# Stepwise mutation of an antibody Fv against an MmcQ-like protein

The target was an MmcQ-like protein from Bacteroidota: MDLCERLPYAEECFPFNEETLVYKIGGKMFALIPLEKNGIIILKHSSESIEELKESHHGISEPAYLSKNHWIQVNTKRHGLHRHIKDWVEMSYNLVVAGLPKKEQQKYLA

Starting Fv, numbered sequentially along each chain: VH: QVQLVQSGAEVKKPGSSVKVSCKASGYDLADDVIHWVRQAPGQGLEWIGYIFQEEGITEYNQKFKDKATITADESTNTAYMELSSLRSEDTAVYYCARLDRHNDYWGQGTLVTVSS VL: DIQMTQSPSTLSASVGDRVTITCSASSSVGSVHWYQQKPGKAPKLLIYTTSKRQSGVPARFSGSGSGTEFTLTISSLQPDDFATYYCHQNRIFPHTFGQGTKVEVK

Predicted complex (target, then binder):
């Protein structure tokens, strides 16, 4: 949660319900945190890298309700994953920003 | 600037179906969650379900699981709710809405009347 | 399903009165949202997350509570405040609303 709050212009919201905290940039979701599932965060990830990431880390899984081709579920309580979480949060944020219109991207990359 | 504009009132016979539309403007509908809520005449509000179109996710109140089908069309920025096997008890105003704390936006409502 | 029970169902009041509406949840929901609805109109959000006023909502509206018991208060009722009020919980699916409280002219 703290990592998402520190990213430039990140907005927290609750578009589904009060149980799932969502972070957005440019109106698009980049992180989902189920508040009742301790240590779980759902992040966007490159579709080209998702299978390699799942093979490399036991705490990475497919999210139940999001596209497995674009999202990973990270159990931050699992073996060694805490040292990667900052990077994966930032990668998710940057991936979403890169998908915005180029004019909008300047606002968030500067 | 965010607006949700719904289709007009419908009068339907029991056993038929109806599809209510909800056109979003001021944002890309696929990027956020659209909820559906109904209100029978003189009654309170009932939550039906939602759609998050970007990921193809729908969630339904169990009460409406076999009654309502929620879809969306990104190319027209429009959400839809289809009600099947209509009964007189389905007579209500149906709303689409964003329900996100202070980011709360409602369509104007669509009256669906089911009458012989 | 979480049952949201409002009290009273109907309230007769005069301009200037202090009005209190309560909302009781069948189990803990953490917070509620309060809506105002006038005939023929969509509900309008007044208070979100129990106590936070929506932009443009007059200061005479306030909310409080926690756990299972929540209150909407109108400190000095104005003519524009005659309407029906609903509490709403959205922490536990399905989302549920109270049955409504109609505030009408005495």
């Amino acid at each position: 949660m703290d990592l998402c709050e520190r990213l430039p212009y990140a907005e927290e919201c609750f578009p589904f319900n009060e149980e799932t905290l969502v972070y957005k940039i440019g109106g698009k979701m980049f992180a989902l945190i189920p508040l009742e599932k301790n240590g779980i965060i759902i992040l966007k990830h490159s579709s080209e890298s998702i299978e390699e990431l799942k093979e490399s880390h036991h705490g990475i899984s497919e999210p139940a309700y999001l596209s497995k081709n674009h999202w990973i579920q990270v159990n931050t309580k699992r073996h060694g994953l805490h040292r990667h979480i900052k990077d994966w949060v930032e990668m998710s944020y940057n991936l979403v920003v890169a998908g915005l219109p180029k004019k909008e991207q300047q606002k968030y990359l500067a | 600037q965010v607006q949700l504009v719904q289709s007009g009132a419908e009068v339907k016979k029991p056993g038929s179906s109806v599809k209510v539309s909800c056109k979003a403007s001021g944002y890309d509908l696929a990027d956020d969650v659209i909820h559906w809520v109904r209100q029978a005449p003189g009654q309170g509000l009932e939550w039906i379900g939602y759609i998050f179109q970007e990921e193809g996710i729908t969630e339904y109140n169990q009460k409406f699981k076999d009654k309502a089908t929620i879809t969306a069309d990104e190319s027209t920025n429009t959400a839809y709710m289809e009600l099947s096997s209509l009964r007189s008890e389905d007579t209500a105003v149906y709303y689409c809405a964003r329900l996100d704390r202070h980011n709360d936006y409602w369509g104007q409502g669509t009256l669906v009347t089911v009458s012989s | 399903d979480i049952q949201m029970t409002q009290s009273p169902s109907t309230l007769s009041a005069s301009v200037g009165d202090r009005v209190t509406i309560t909302c009781s949840a069948s189990s803990s929901v953490g917070s509620v949202h309060w809506y105002q609805q006038k005939p023929g109109k969509a509900p309008k959000l007044l208070i979100y997350t129990t106590s936070k006023r929506q932009s443009g909502v007059p200061a005479r509206f306030s909310g409080s509570g926690s756990g299972t018991e929540f209150t909407l208060t109108i400190s000095s009722l104005q003519p524009d405040d005659f309407a029906t009020y609903y509490c709403h919980q959205n922490r536990i699916f399905p989302h549920t609303f109270g049955q409504g409280t109609k505030v009408e002219v005495k």

All structures and binding outcomes were computational predictions, and none was measured.

## 1. Heavy-chain I57L and R101Q

Heavy-chain I57L with R101Q was flagged as probably binding more loosely than the parent sequence, here the starting Fv. In CDR-H3, R101 had lain against target F14 and formed a salt bridge with E18, whereas neutral glutamine only grazed F14. In CDR-H2, leucine loosened the contact I57 had made with target Y65 and L66. Either loss could have been responsible, and the parent was kept.

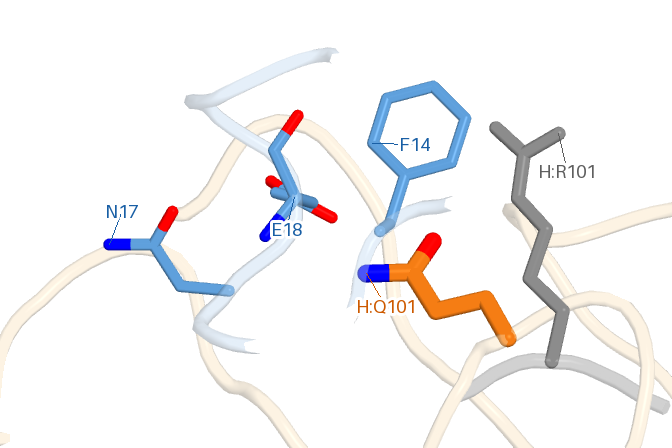
Heavy-chain R101Q beside target F14, N17 and E18, with the old side chain gray, the new one orange and target residues blue. These views use one predicted model apiece and draw its polar contacts as dashes; a bond that most other predictions lack is treated as absent in the text.

## 2. Heavy-chain F52L and light-chain G30S

Relative to the parent sequence, heavy-chain F52L with light-chain G30S seemed to leave predicted complex formation unaffected. Leucine in CDR-H2 still met target F16 and M29, though no longer L66, suggesting that this hydrophobic patch did not require an aromatic partner. The CDR-L1 serine only brushed target E18. Neither mutation was retained.

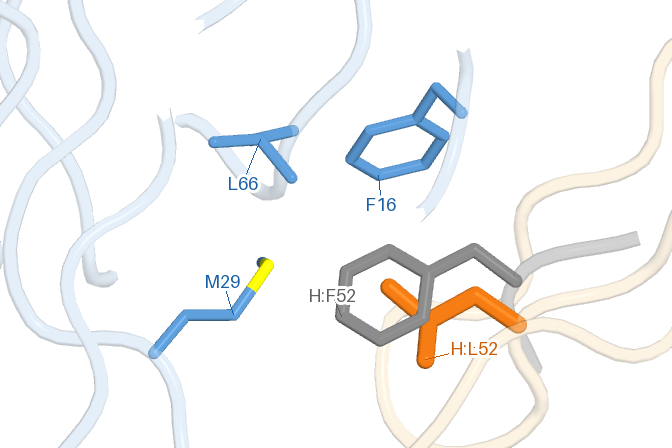
Heavy-chain F52L with target F16, M29 and L66.

## 3. Heavy-chain D32N and E54D, light-chain F93L

The combination of heavy-chain D32N and E54D with light-chain F93L was about neutral for predicted binding. Uncharged N32 gave up the salt bridge to target K24, the shorter D54 lost that to K44, and light-chain L93 scarcely reached target N17. These salt bridges appeared dispensable, perhaps because water competes well for exposed charges. The parent was unchanged.

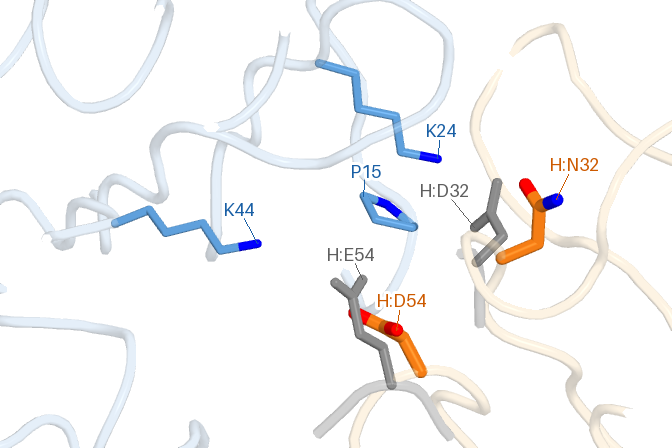
Heavy-chain D32N and E54D with target P15, K24 and K44.

## 4. Heavy-chain I57E, L99F and R101Y

As a result of heavy-chain I57E, L99F and R101Y, predicted affinity fell sharply. The complex could not be modelled reliably, so the new contacts were unknown. Glutamate put a charge where I57 had met target Y65 and L66, phenylalanine added bulk near target F14 and P15, and tyrosine could not replace the salt bridge to E18. All three were discarded.

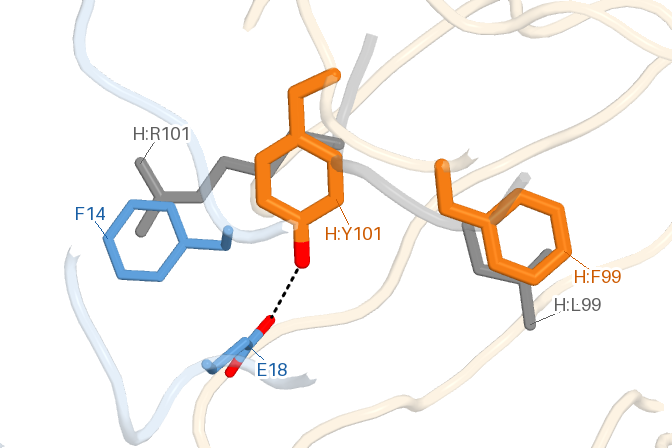
Heavy-chain R101Y and L99F with target F14 and E18.

## 5. Heavy-chain D32S and N103D, light-chain F93M

Heavy-chain D32S and N103D with light-chain F93M were predicted to be probably indistinguishable from the parent sequence in binding. Serine removed the salt bridge to target K24, again without evident cost. Heavy-chain position 103 made no lasting contact before or after, and methionine in CDR-L3 rested against target N17 as phenylalanine had. The parent was kept.

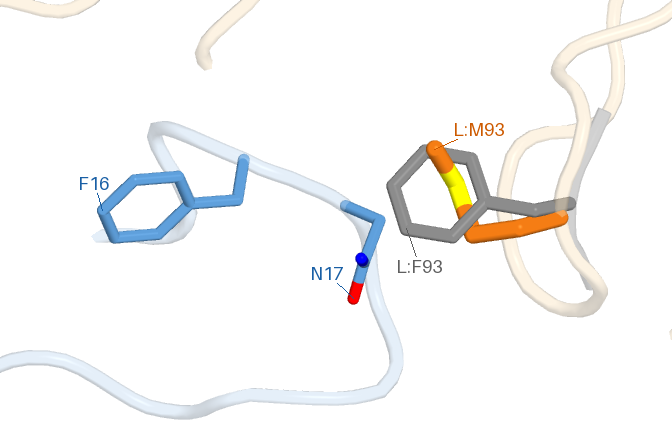
Light-chain F93M with target F16 and N17.

## 6. Heavy-chain D31W and light-chain R91V

Relative to the parent sequence, heavy-chain D31W with light-chain R91V seemed to favor complex formation in the model. In CDR-H1, tryptophan exchanged a salt bridge with target K28 for broader contact across G27, K28 and L100, while heavy-chain E54 took over pairing with K28. A flat indole suits the exposed backbone of a glycine and the aliphatic stem of a lysine. In CDR-L3, valine abandoned a salt bridge to target E36 and settled against E18 and E19.

Added nonpolar burial plausibly explained the gain, although the two contributions could not be separated. Both mutations entered the parent sequence.

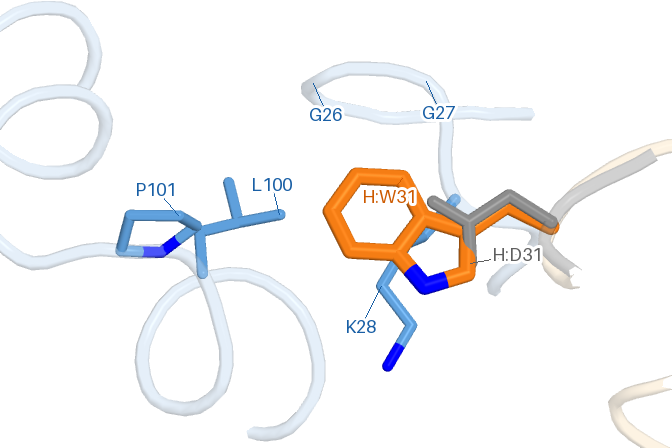
Heavy-chain D31W with target G26, G27, K28, L100 and P101.

## 7. Heavy-chain D32N, I57T and R101Y

The heavy-chain D32N, I57T and R101Y change severely hurt predicted binding, and no dependable arrangement of the complex emerged. D32N had been tolerated in step 3, which pointed toward the smaller, more polar threonine near target Y65 or the missing charge opposite E18. Because heavy-chain positions 57 and 101 had always changed together, their effects remained entangled. The variant was dropped.

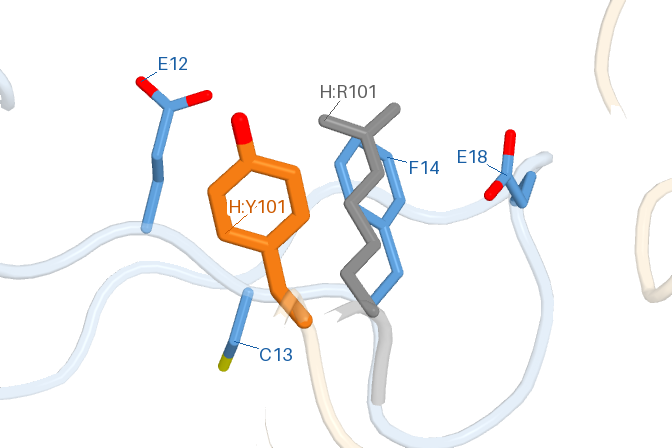
Heavy-chain R101Y with target E12, C13, F14 and E18.

## 8. Heavy-chain D100E and light-chain F93P

With heavy-chain D100E and light-chain F93P, predicted affinity decreased greatly. D100 had fitted against target C13, F14 and P15 and hydrogen-bonded to the F14 backbone. The longer glutamate paired with target K24 instead. Proline lost the contacts of light-chain F93 with target F16 and N17, and nearby light-chain H95 lost its hydrogen bond to the F16 backbone. A new salt bridge apparently could not offset a poorer fit along this loop, and the parent stood.

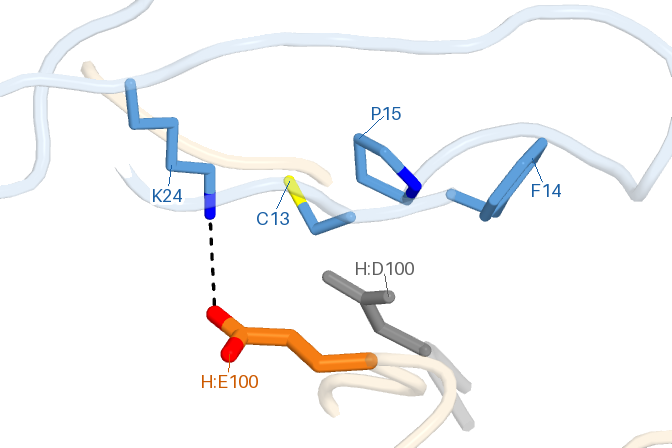
Heavy-chain D100E with target C13, F14, P15 and K24.

## 9. Heavy-chain L99K and light-chain F93M

Heavy-chain L99K with light-chain F93M was flagged as probably binding far more loosely than the parent sequence. Like leucine, lysine touched the target only lightly, but neighboring D100 lost its contacts with target F14 and P15, including the backbone hydrogen bond. Methionine only skimmed target N17. Since F93M had been tolerated in step 5, albeit in an earlier parent, disturbance of CDR-H3 by lysine seemed the likelier cause. Neither was kept.

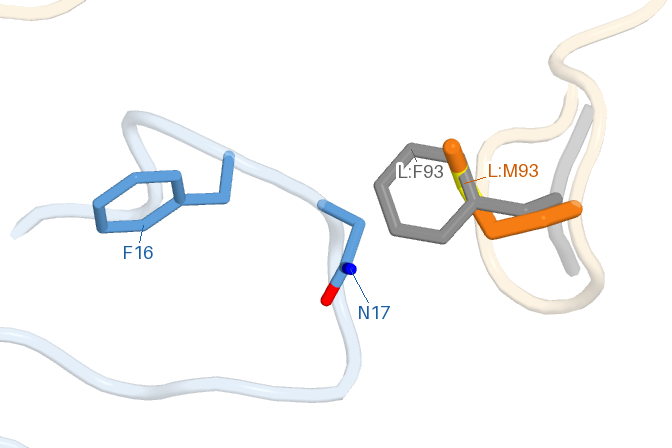
Light-chain F93M beside target F16 and N17.

## 10. Heavy-chain W31L, F52S and E55F

Relative to the parent sequence, heavy-chain W31L, F52S and E55F seemed to disfavor predicted complex formation. Leucine kept target K28 but missed G27 and L100, and serine kept F16 but missed M29. F55 spread over target F16, M29, L32, L66 and W71, yet could not make the glutamate's hydrogen bonds to W71 and the S67 backbone. Its wider hydrophobic contact apparently did not repay the combined losses, and the set was rejected.

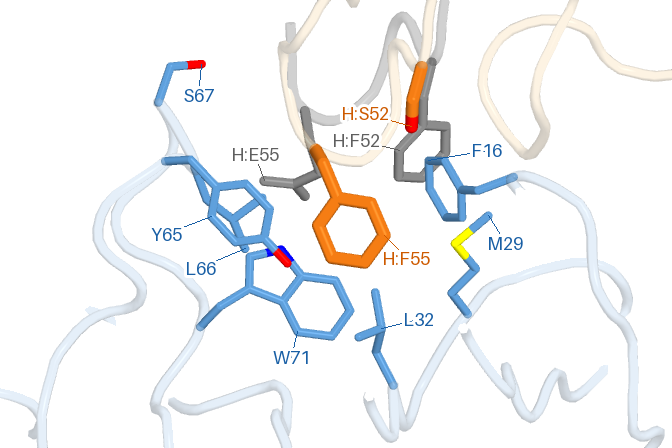
Heavy-chain E55F and F52S with target F16, M29, L32, Y65, L66, S67 and W71.

## 11. Heavy-chain F52L and T58I, light-chain F93N

The combination of heavy-chain F52L and T58I with light-chain F93N helped predicted binding. L52 preserved contact with target F16 and M29, and I58, like threonine, made no lasting contact. Light-chain N93 replaced aromatic contact with target F16 and N17 by a hydrogen bond to N17, a natural pairing of amides. Heavy-chain I57 shifted from target Y65 toward F16, and heavy-chain R98 no longer sat near the like-charged target K24.

F52L had been part of a neutral variant in step 2, so the new hydrogen bond or these indirect shifts may have mattered more. All three mutations were carried forward.

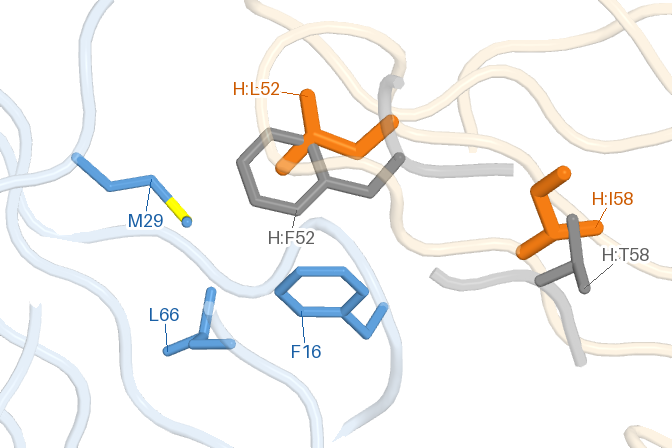
Heavy-chain F52L and T58I with target F16, M29 and L66.

## 12. Light-chain G30S and H95Q

After light-chain G30S and H95Q, predicted affinity roughly held. Position 30 stayed clear of the target, and glutamine reproduced the histidine's hydrogen bond to the target F16 backbone, suggesting that either donor could serve. Light-chain N93 lost its hydrogen bond to target N17 without evident penalty, which argued against that bond alone explaining step 11. The parent was retained.

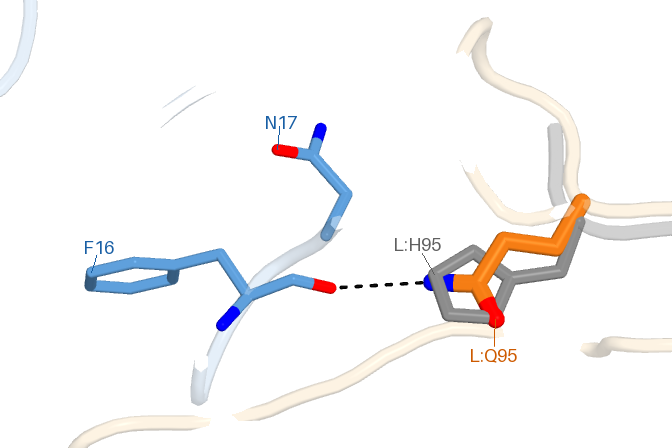
Light-chain H95Q with target F16 and N17.

## 13. Light-chain N90M and N93F

Light-chain N90M with N93F was predicted to bind much more loosely than the parent sequence. Methionine preserved both the contact with target N17 and the backbone-to-backbone hydrogen bond with E18. The restored phenylalanine lost the hydrogen bond to N17 and only grazed F16 and N17. Heavy-chain R98 again approached target K24, and several heavy-chain contacts lapsed. Added bulk in CDR-L3 may have shifted the Fv, but the contacts did not fully explain so large a drop. Both were discarded.

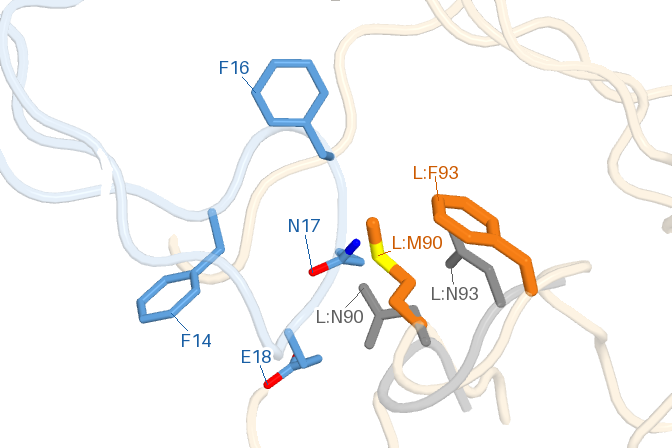
Light-chain N90M and N93F with target F14, F16, N17 and E18.

## 14. Heavy-chain L52G and E55K, light-chain N90D

Relative to the parent sequence, heavy-chain L52G and E55K with light-chain N90D seemed to strongly disfavor predicted complex formation. No credible binding geometry was obtained. Glycine removed the side chain covering target F16 and M29, lysine could not accept the hydrogen bond from target W71, and aspartate introduced a like charge near target E18. Any of these could have contributed, and none was kept.

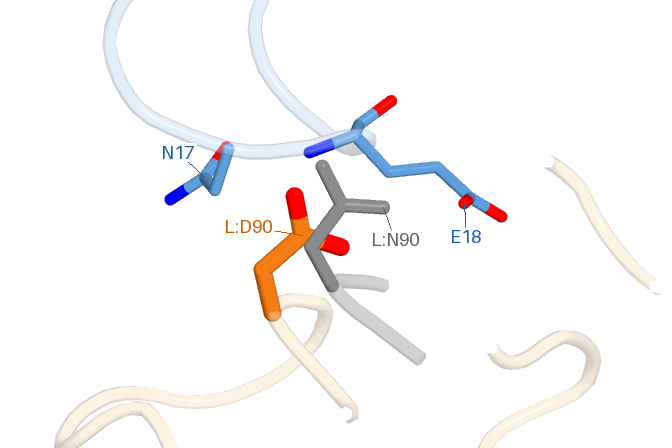
Light-chain N90D with target N17 and E18.

## 15. Heavy-chain W31N and D32H

The heavy-chain W31N and D32H change badly hurt predicted binding. N31 kept contact with target K28 and made a backbone hydrogen bond to K24, but left G27 and L100 uncovered. H32 lost the salt bridge to K24. As that bridge had been expendable in steps 3 and 5, removing the indole was the more plausible cause, although histidine might have carried its own cost. The parent stood.

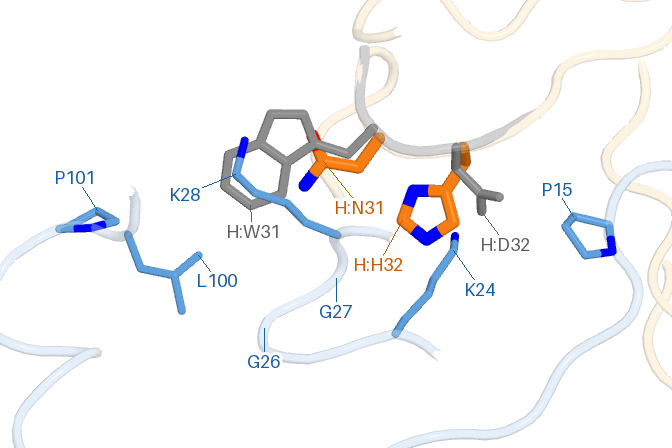
Heavy-chain W31N and D32H with target P15, K24, G26, G27, K28, L100 and P101.

## 16. Heavy-chain W31D and D100W

As a result of heavy-chain W31D and D100W, predicted affinity dropped steeply, and the Fv could not be placed on the target with confidence. The reversion removed the ring covering target G27, K28 and L100. Tryptophan at position 100 was probably too large for the aspartate's place beside target C13, F14 and P15, and could not accept its hydrogen bond. Both were rejected.

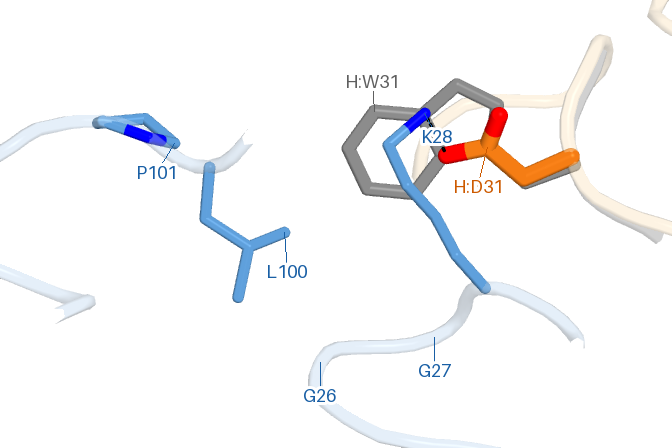
Heavy-chain W31D with target G26, G27, K28, L100 and P101.

## 17. Heavy-chain H102K and N103H, light-chain N90A

Heavy-chain H102K and N103H with light-chain N90A were flagged as probably indistinguishable from the parent sequence in binding. Heavy-chain position 102 remained out of contact, while H103 gained a hydrogen bond to target E11. Light-chain A90 lost contact with target N17 but kept the main-chain hydrogen bond to E18, which needs no particular side chain. The parent was kept.

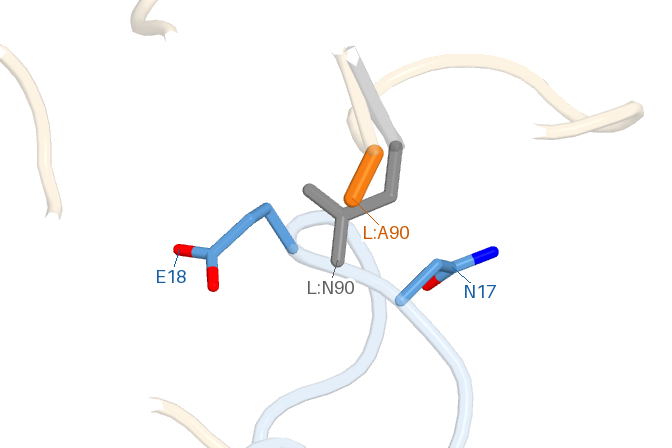
Light-chain N90A with target N17 and E18.

## Final design and target preferences

The best design was that of step 11, carrying heavy-chain D31W, F52L and T58I and light-chain R91V and F93N. It was predicted to bind far better than the starting Fv, with moderate confidence in the modelled interface.

Final sequence: VH: QVQLVQSGAEVKKPGSSVKVSCKASGYDLAWDVIHWVRQAPGQGLEWIGYILQEEGIIEYNQKFKDKATITADESTNTAYMELSSLRSEDTAVYYCARLDRHNDYWGQGTLVTVSS VL: DIQMTQSPSTLSASVGDRVTITCSASSSVGSVHWYQQKPGKAPKLLIYTTSKRQSGVPARFSGSGSGTEFTLTISSLQPDDFATYYCHQNVINPHTFGQGTKVEVK

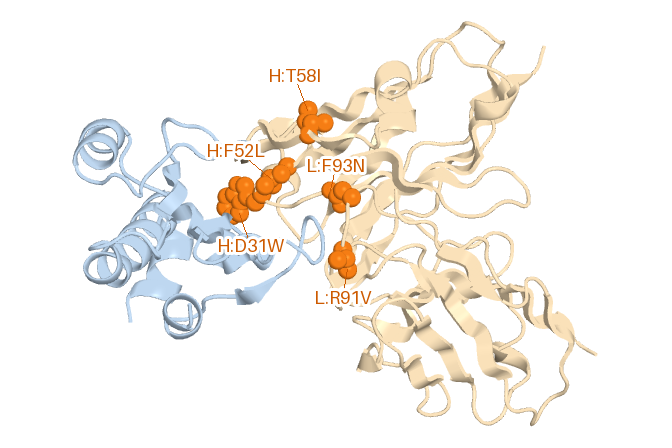
The final complex, with the target pale blue, the binder pale orange and side chains that differ from the start as orange spheres.

The predictions favored a close fit along the target segment from C13 to E18. Heavy-chain D100 and H35 and light-chain N90 and H95 hydrogen-bonded to its backbone, heavy-chain R101 paired with E18, and heavy-chain V33, Y50, L52 and I57 surrounded F16. Beyond this segment, they favored a large aromatic at heavy-chain 31 over target G27, K28 and L100, and an acceptor at heavy-chain 55 for target W71. Compact valine and asparagine suited light-chain 91 and 93, whereas salt bridges to target K24 and K44 appeared optional.

The predictions disfavored variants that shrank heavy-chain W31, enlarged D100, replaced L99 with lysine or phenylalanine, removed the charge of R101 while altering I57, or stripped down position 52 while replacing E55. Bulky side chains at both light-chain 90 and 93, or proline at 93, also accompanied predicted losses. Because every step combined mutations, these position-level preferences remained inferences.